The target is the leucine-responsive regulatory protein, a bacterial transcriptional regulator. Its binding site combines a helical surface with a neighbouring strand whose backbone is available for pairing.

Target sequence: MYNIDDFDMKILTLLQANGRLTNQELSELVGLSASQCSRRRISLEQAQLIRGYHARLAPEAVGLGLVGLIEVSLITHAQEQIDSFHQMLEEVDAVLDAYKTTGDADYLLKVAVADLPALSDFISQTLSQHKSVAHIKTAVVLNRIKENGLLPVAR

Starting minibinder, 76 residues: GRAEIRRLAAIVVAFMEQMVADSQELGIDGDLVVDQSTERAARLLAREVRAGAHAKGLDGFYRITVDRYGNVTISV

This is the structural model for those sequences.
């Protein structure tokens, strides 16, 4: 069982908003010594309550101007084919997120590509080539109203 | 404007060509949803897409529906 206190919660809140905070900066914001912040930060990381630190890129800076939300339905649920499909999703860089969902479709994928022709190519050359795929419904993201929202951390 | 809708329609027709090819070669059903701000804009887009699809010989391979919320759905 892992117990976190109010200081840990404040550290989580601050680091989620700015992962580049140094232990000195954390100490000033939290009211602990830098060494205490360091130990607590390491503990939170080791416990997987902090699962990593990442830069958030502007998609246009790397040539990814279009996001697609793709619903995929499989013909069958044979475990070998399901495992193969999951492996493909994990390996394909264009797939940012993949979820197995309730409802009519089996999966919802978030993909990022350069443009609509690139999305069409991805669907045709990658998704459509997997034998288990029966139906693909594609929606193009028009505007990104809110993405990568911060988890609400209790105070 | 009308020029931007024509540009979008050309891109959508290229996407449709690929959807039809996948359906013919692989038997995969597909839908593409392209939203417009108004029903009027959606119907204009649908008109331009039908014209482009006709020019590419796609008649009979797809269906387009437009709803009152501006959704244009292309099905193969």
């Amino acid at each position: 069982m892992y117990n976190i206190d109010d200081f840990d919660m404040k550290i989580l809140t601050l680091l989620q908003a700015n992962g580049r905070l140094t232990n000195q900066e954390l100490s000033e914001l939290v009211g602990l010594s830098a060494s205490q912040c360091s130990r607590r930060r390491i503990s939170l990381e080791q416990a997987q309550l902090i699962r990593g630190y990442h830069a958030r890129l502007a998609p246009e800076a790397v040539g990814l101007g279009l996001v697609g939300l793709i619903e995929v339905s499989l013909i069958t649920h044979a475990q070998e084919q399901i495992d193969s499909f999951h492996q493909m999703l994990e390996e394909v860089d264009a797939v940012l997120d993949a979820y197995k969902t309730t409802g009519d479709a089996d999966y919802l994928l978030k993909v990022a590509v350069a443009d609509l022709p690139a999305l069409s190519d991805f669907i045709s050359q990658t998704l459509s080539q997997h034998k288990s795929v029966a139906h693909i419904k594609t929606a193009v993201v028009l505007n990104r109203i809110k993405e990568n929202g911060l988890l609400p951390v209790a105070r | 404007g009308r020029a931007e809708i024509r540009r979008l329609a050309a891109i959508v027709v290229a996407f449709m060509e690929q959807m039809v090819a996948d359906s013919q070669e692989l038997g995969i059903d597909g839908d593409l949803v392209v939203d417009q701000s108004t029903e009027r804009a959606a119907r204009l887009l649908a008109r331009e897409v039908r014209a482009g699809a006709h020019a590419k010989g796609l008649d009979g391979f797809y269906r387009i529906t437009v709803d009152r919320y501006g959704n244009v759905t292309i099905s193969v």

All structures here are computed, and whether a mutation raises or lowers binding is a prediction that no measurement has checked.

In the starting model, the binder's first helix lies against target residues from Leu116 to Ser128. A loop containing binder Ile28 leads into the binder's first strand, which forms backbone hydrogen bonds with target Ala134, Ile136 and Thr138. Each variant carries one mutation relative to the running best, initially the starting design, and is compared with it.

The first variant, p.Asp22Leu, is predicted to bind worse. Asp22, in the binder's first helix, hydrogen-bonds to target Ser124 and Ser128. A leucine side chain cannot do this, which may explain the loss, but the variant's pose is too uncertain for its contacts to be read. Aspartate stays.

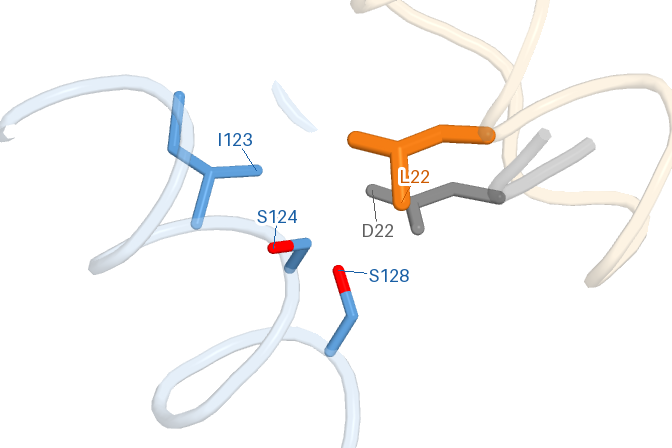
The mutation p.Asp22Leu near target Ile123, Ser124 and Ser128, with the old side chain gray, the new one orange and target residues blue. Only one of the repeated predictions is pictured each time, with dashes for its possible hydrogen bonds; the discussion ignores those that don't recur across predictions.

With p.Gln18Arg, one turn earlier on that helix, computed binding stays about the same. Glutamine rests against target Ser124 and hydrogen-bonds to it, whereas arginine forms a salt bridge with target Asp121. One polar interaction seems to replace another of similar value, and the mutation is not kept.

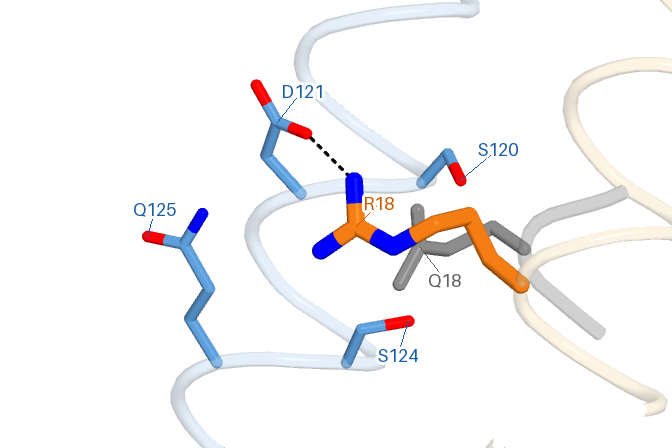
The mutation p.Gln18Arg with target Ser120, Asp121, Ser124 and Gln125.

For p.Ile11Glu, also in the first helix, predicted affinity increases greatly. Both side chains lie against target Leu116, so the contacts do not explain the gain. Glutamate might suit a partly exposed position, with its methylene groups on the leucine and its carboxylate in water, but this is conjecture. The variant becomes the running best.

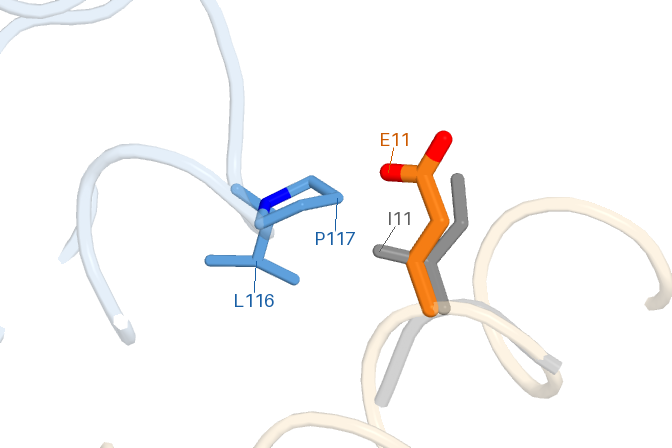
The mutation p.Ile11Glu beside target Leu116 and Pro117.

In a binder loop, p.Ser37Glu is predicted to improve binding. Serine has no lasting contact with the target, and glutamate only grazes target Leu142. Elsewhere, binder Glu11 gains contact with target Pro117, while binder Gln18 and Asp22 lose their hydrogen bonds to target Ser124. These mixed changes offer no clear cause. Glu37 is carried forward with Glu11.

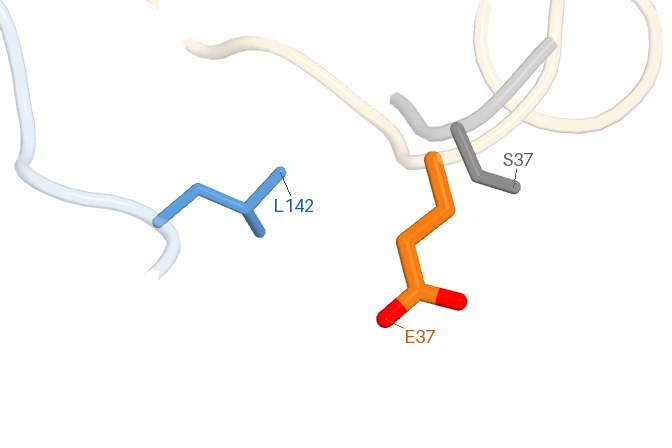
The mutation p.Ser37Glu beside target Leu142.

At the same position, p.Glu37Trp makes the modelled interaction weaker. Tryptophan sits against target Leu142 and Asn143, and the hydrogen bonds from binder Gln18 and Asp22 to target Ser124 return. The contacts therefore do not account for the loss, and they show that a fuller interface need not be a better one. Glu37 remains.

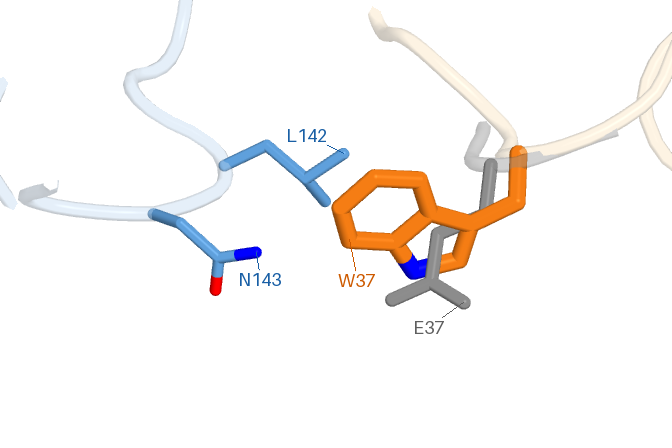
The mutation p.Glu37Trp with target Leu142 and Asn143.

On the binder's first strand, p.Asp31Glu leaves predicted affinity essentially unchanged. The longer side chain gives up aspartate's hydrogen bond to target His135 but still lies against target Lys137, and backbone pairing with target Ile136 and Thr138 persists. Binder Ile28 also loses contact with target Val133. The His135 bond appears dispensable, at least while the residue stays acidic. The running best keeps Asp31.

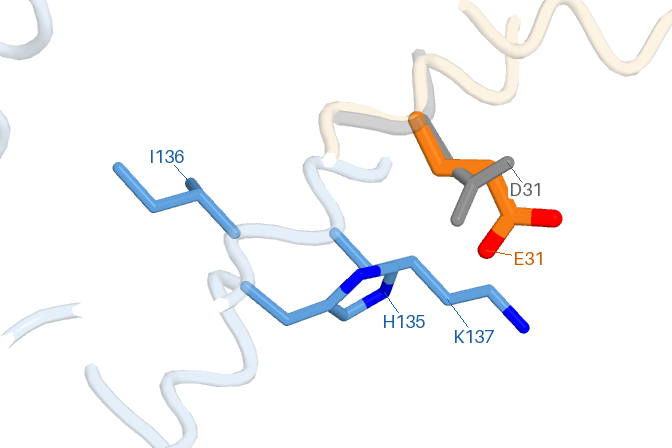
The mutation p.Asp31Glu with target His135, Ile136 and Lys137.

Back on the helix, with p.Asp22Tyr, computed binding goes down. In the running best, aspartate hydrogen-bonds to target Ser128. Tyrosine replaces that bond with packing against target Ile123, Ser124 and Ser128, and binder Gln18 loses its contact with Ser124. As with leucine, added bulk seems a poor substitute for a short hydrogen-bond acceptor facing serine hydroxyls. The variant is set aside.

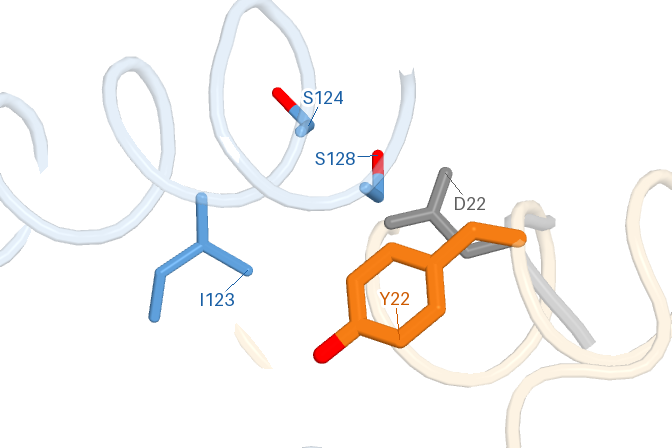
The mutation p.Asp22Tyr with target Ile123, Ser124 and Ser128.

The variant p.Phe15Leu is predicted to bind much worse. From the binder's first helix, the phenylalanine ring reaches target Leu116, Leu119, Ser120, Ile123 and Thr138, spanning a largely nonpolar patch between helix and strand. Leucine retains only Ser120, and binder Glu11 loses contact with target Pro117. Hydrophobicity alone appears insufficient here, and the ring's size and shape probably matter. Phe15 is retained.

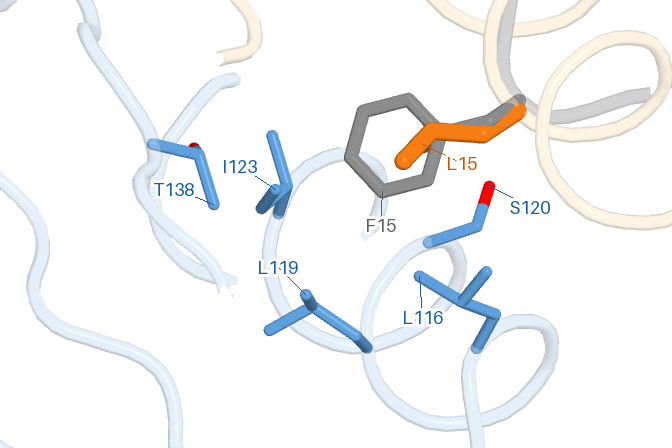
The mutation p.Phe15Leu among target Leu116, Leu119, Ser120, Ile123 and Thr138.

With p.Asp22Gly, predicted affinity decreases. The hydrogen bond to target Ser128 disappears, and glycine makes no consistent contact in its place. Since a smaller residue fares poorly as well as the larger ones, the missing carboxylate is a likelier common cause than crowding. Glycine may also loosen the helix. Asp22 again stays.

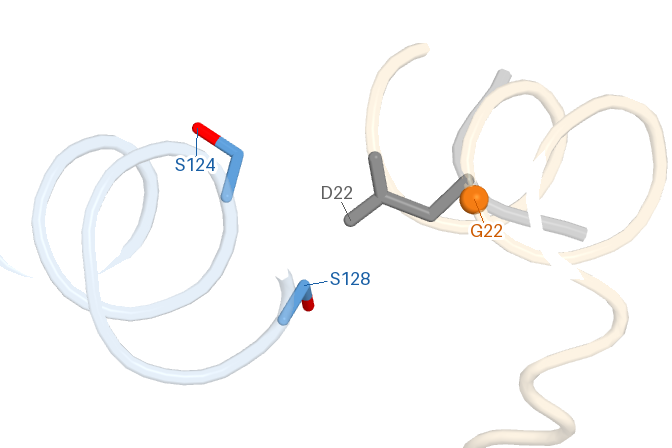
The mutation p.Asp22Gly near target Ser124 and Ser128.

The loop variant p.Glu37Tyr is predicted to bind about as well as the running best. Tyrosine settles against target Leu142, which glutamate only brushes, and binder Gln18 regains its hydrogen bond to target Ser124. Negative charge thus seems unnecessary at this position, though more packing brings no clear benefit. Glu37 is kept.

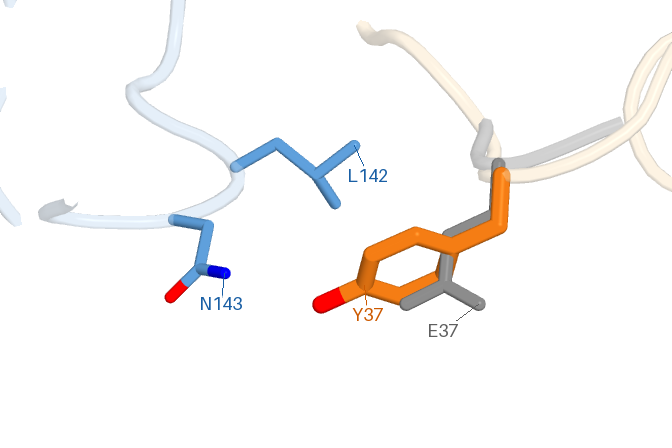
The mutation p.Glu37Tyr with target Leu142 and Asn143.

On the first strand, p.Asp35Phe leaves the modelled interaction about as strong as before. Phenylalanine makes fuller contact with target Leu142 than aspartate does, and binder Gln18 hydrogen-bonds to target Ser124. However, binder Val33 loses both its contact with target Ala139 and its backbone hydrogen bond with target Val140. The gains and losses may cancel, and the running best is unchanged.

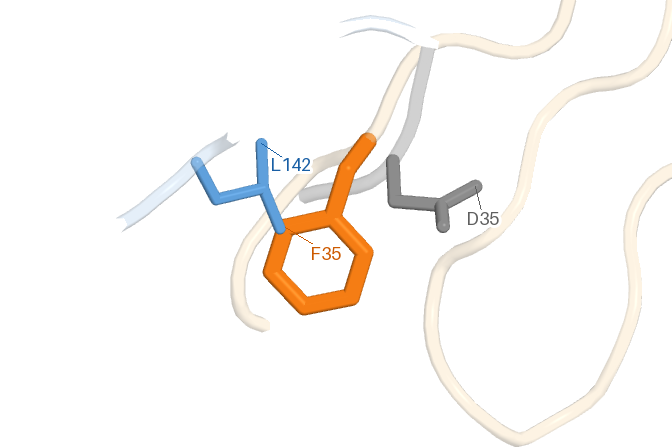
The mutation p.Asp35Phe beside target Leu142.

In the loop between helix and strand, p.Ile28Asn is predicted to impair binding severely. Isoleucine nestles against target Ser128, Val133 and Ile136. Asparagine is similar in size but polar, and its amide is probably ill suited to this mostly hydrophobic spot. The variant cannot be placed reliably on the target, so that inference rests on the old contacts alone. Ile28 stays.

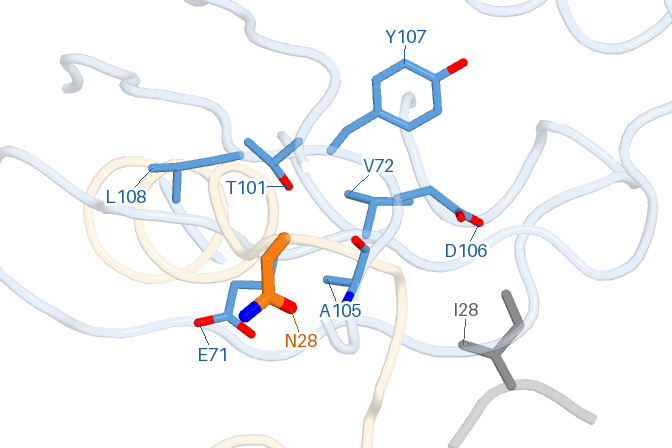
The mutation p.Ile28Asn, overlaid on the earlier design's pose, with target Glu71, Val72, Thr101, Ala105, Asp106, Tyr107 and Leu108.

With p.Gly30Phe, on the first strand, computed binding goes up sharply. Glycine scarcely reaches target His135 and Ile136, whereas phenylalanine lies against both Ile123 on the target helix and Ile136 on the target strand. The ring plausibly fills a hydrophobic space that glycine leaves open. Binder Gln18 and Asp22 regain hydrogen bonds to target Ser124, while Asp22 loses its bond to target Ser128 and binder Phe15 loses contact with target Thr138. This variant becomes the running best.

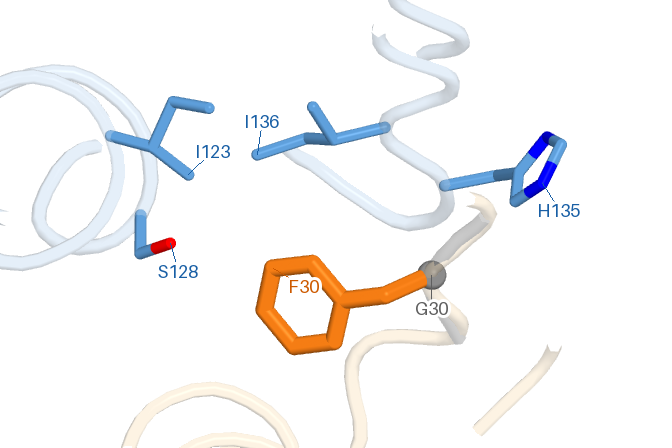
The mutation p.Gly30Phe with target Ile123, Ser128, His135 and Ile136.

Repeated on this background, p.Asp22Gly makes the modelled interaction much weaker. Aspartate's hydrogen bond, now to target Ser124, is lost without replacement, and binder Gln18 also loses its hydrogen bond and packing there. The penalty is larger than before, perhaps because these two helix residues now support each other at the same serine. The mutation is not carried forward.

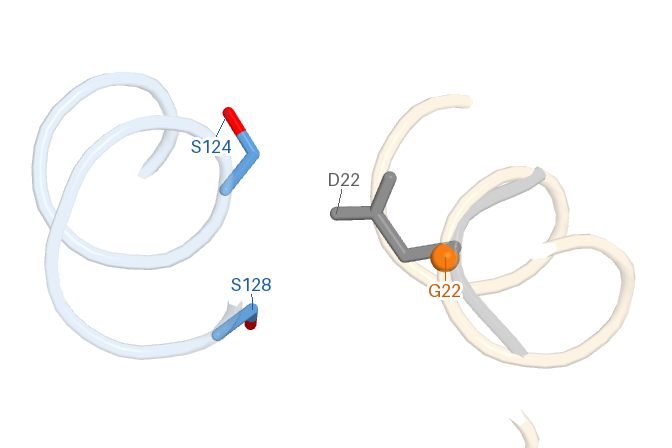
The mutation p.Asp22Gly with target Ser124 and Ser128.

The variant p.Phe30His is predicted to bind worse. Histidine keeps the contact with target Ile136 but not with target Ile123. Binder Gln18 and Asp22 lose their hydrogen bonds to target Ser124, and Asp22 returns to target Ser128. A smaller, more polar ring seems less able to bridge the two isoleucines, something glycine also fails to do. Phe30 remains.

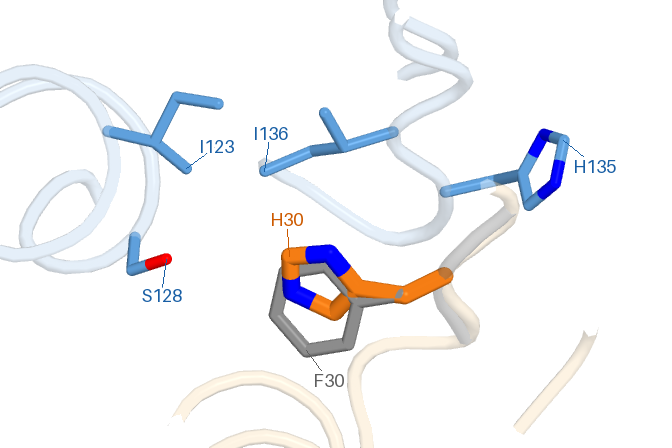
The mutation p.Phe30His with target Ile123, Ser128, His135 and Ile136.

For p.Asp31Leu, predicted affinity decreases. Backbone pairing with target Ile136 and Thr138 and contact with target Lys137 survive. The side-chain hydrogen bond to target His135 is lost, although binder Asp29 gains a backbone hydrogen bond to that histidine. Glutamate loses the same bond without penalty, so the likelier cause is removing an acidic, polar group from beside the lysine. Asp31 is kept.

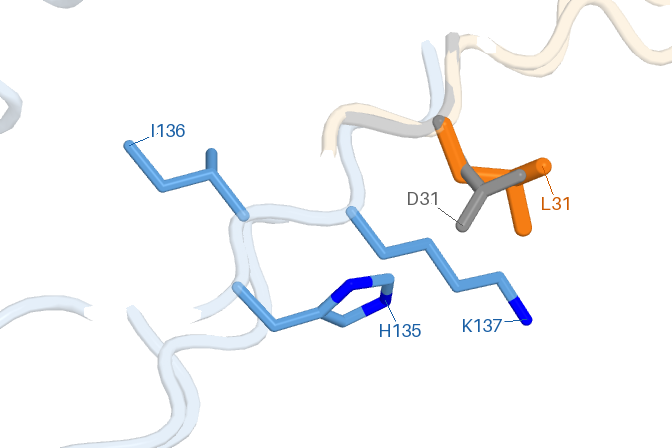
The mutation p.Asp31Leu with target His135, Ile136 and Lys137.

The best design overall combines p.Ile11Glu, p.Gly30Phe and p.Ser37Glu. It is predicted to bind far better than the starting design, and its interface is modelled with confidence.

Final sequence: GRAEIRRLAAEVVAFMEQMVADSQELGIDFDLVVDQETERAARLLAREVRAGAHAKGLDGFYRITVDRYGNVTISV

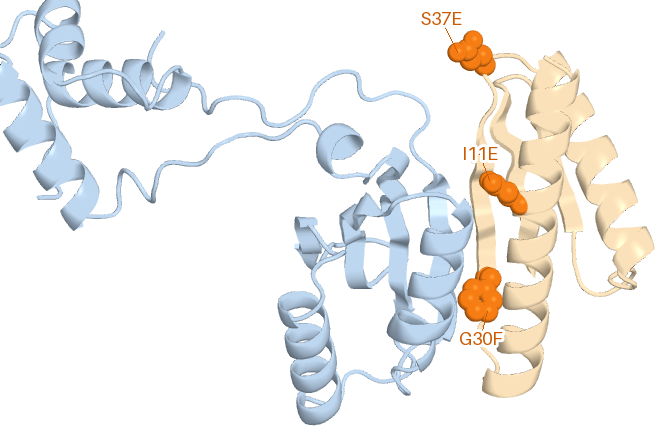
The whole final complex, with the target pale blue, the binder pale orange and the side chains that differ from the start as orange spheres.

For this target, the predictions favor a binder that pairs a strand with target Ala134 to Val140, through the backbone of binder positions 29, 31 and 33, and covers the adjacent nonpolar surface with well-fitted hydrophobic side chains. On the binder, that means phenylalanine at 15 and 30 and isoleucine at 28. Around this core, the predictions favor aspartate at 22 facing the target serines, an acidic residue at 31 beside target Lys137, and glutamate rather than isoleucine at 11, for reasons the contacts leave open.

Other binder positions allow some choice: glutamine or arginine at 18, aspartate or phenylalanine at 35, and glutamate or tyrosine at 37. The predictions argue against shrinking either core phenylalanine, making position 28 polar, removing the carboxylate at 22 or 31, and placing tryptophan at 37.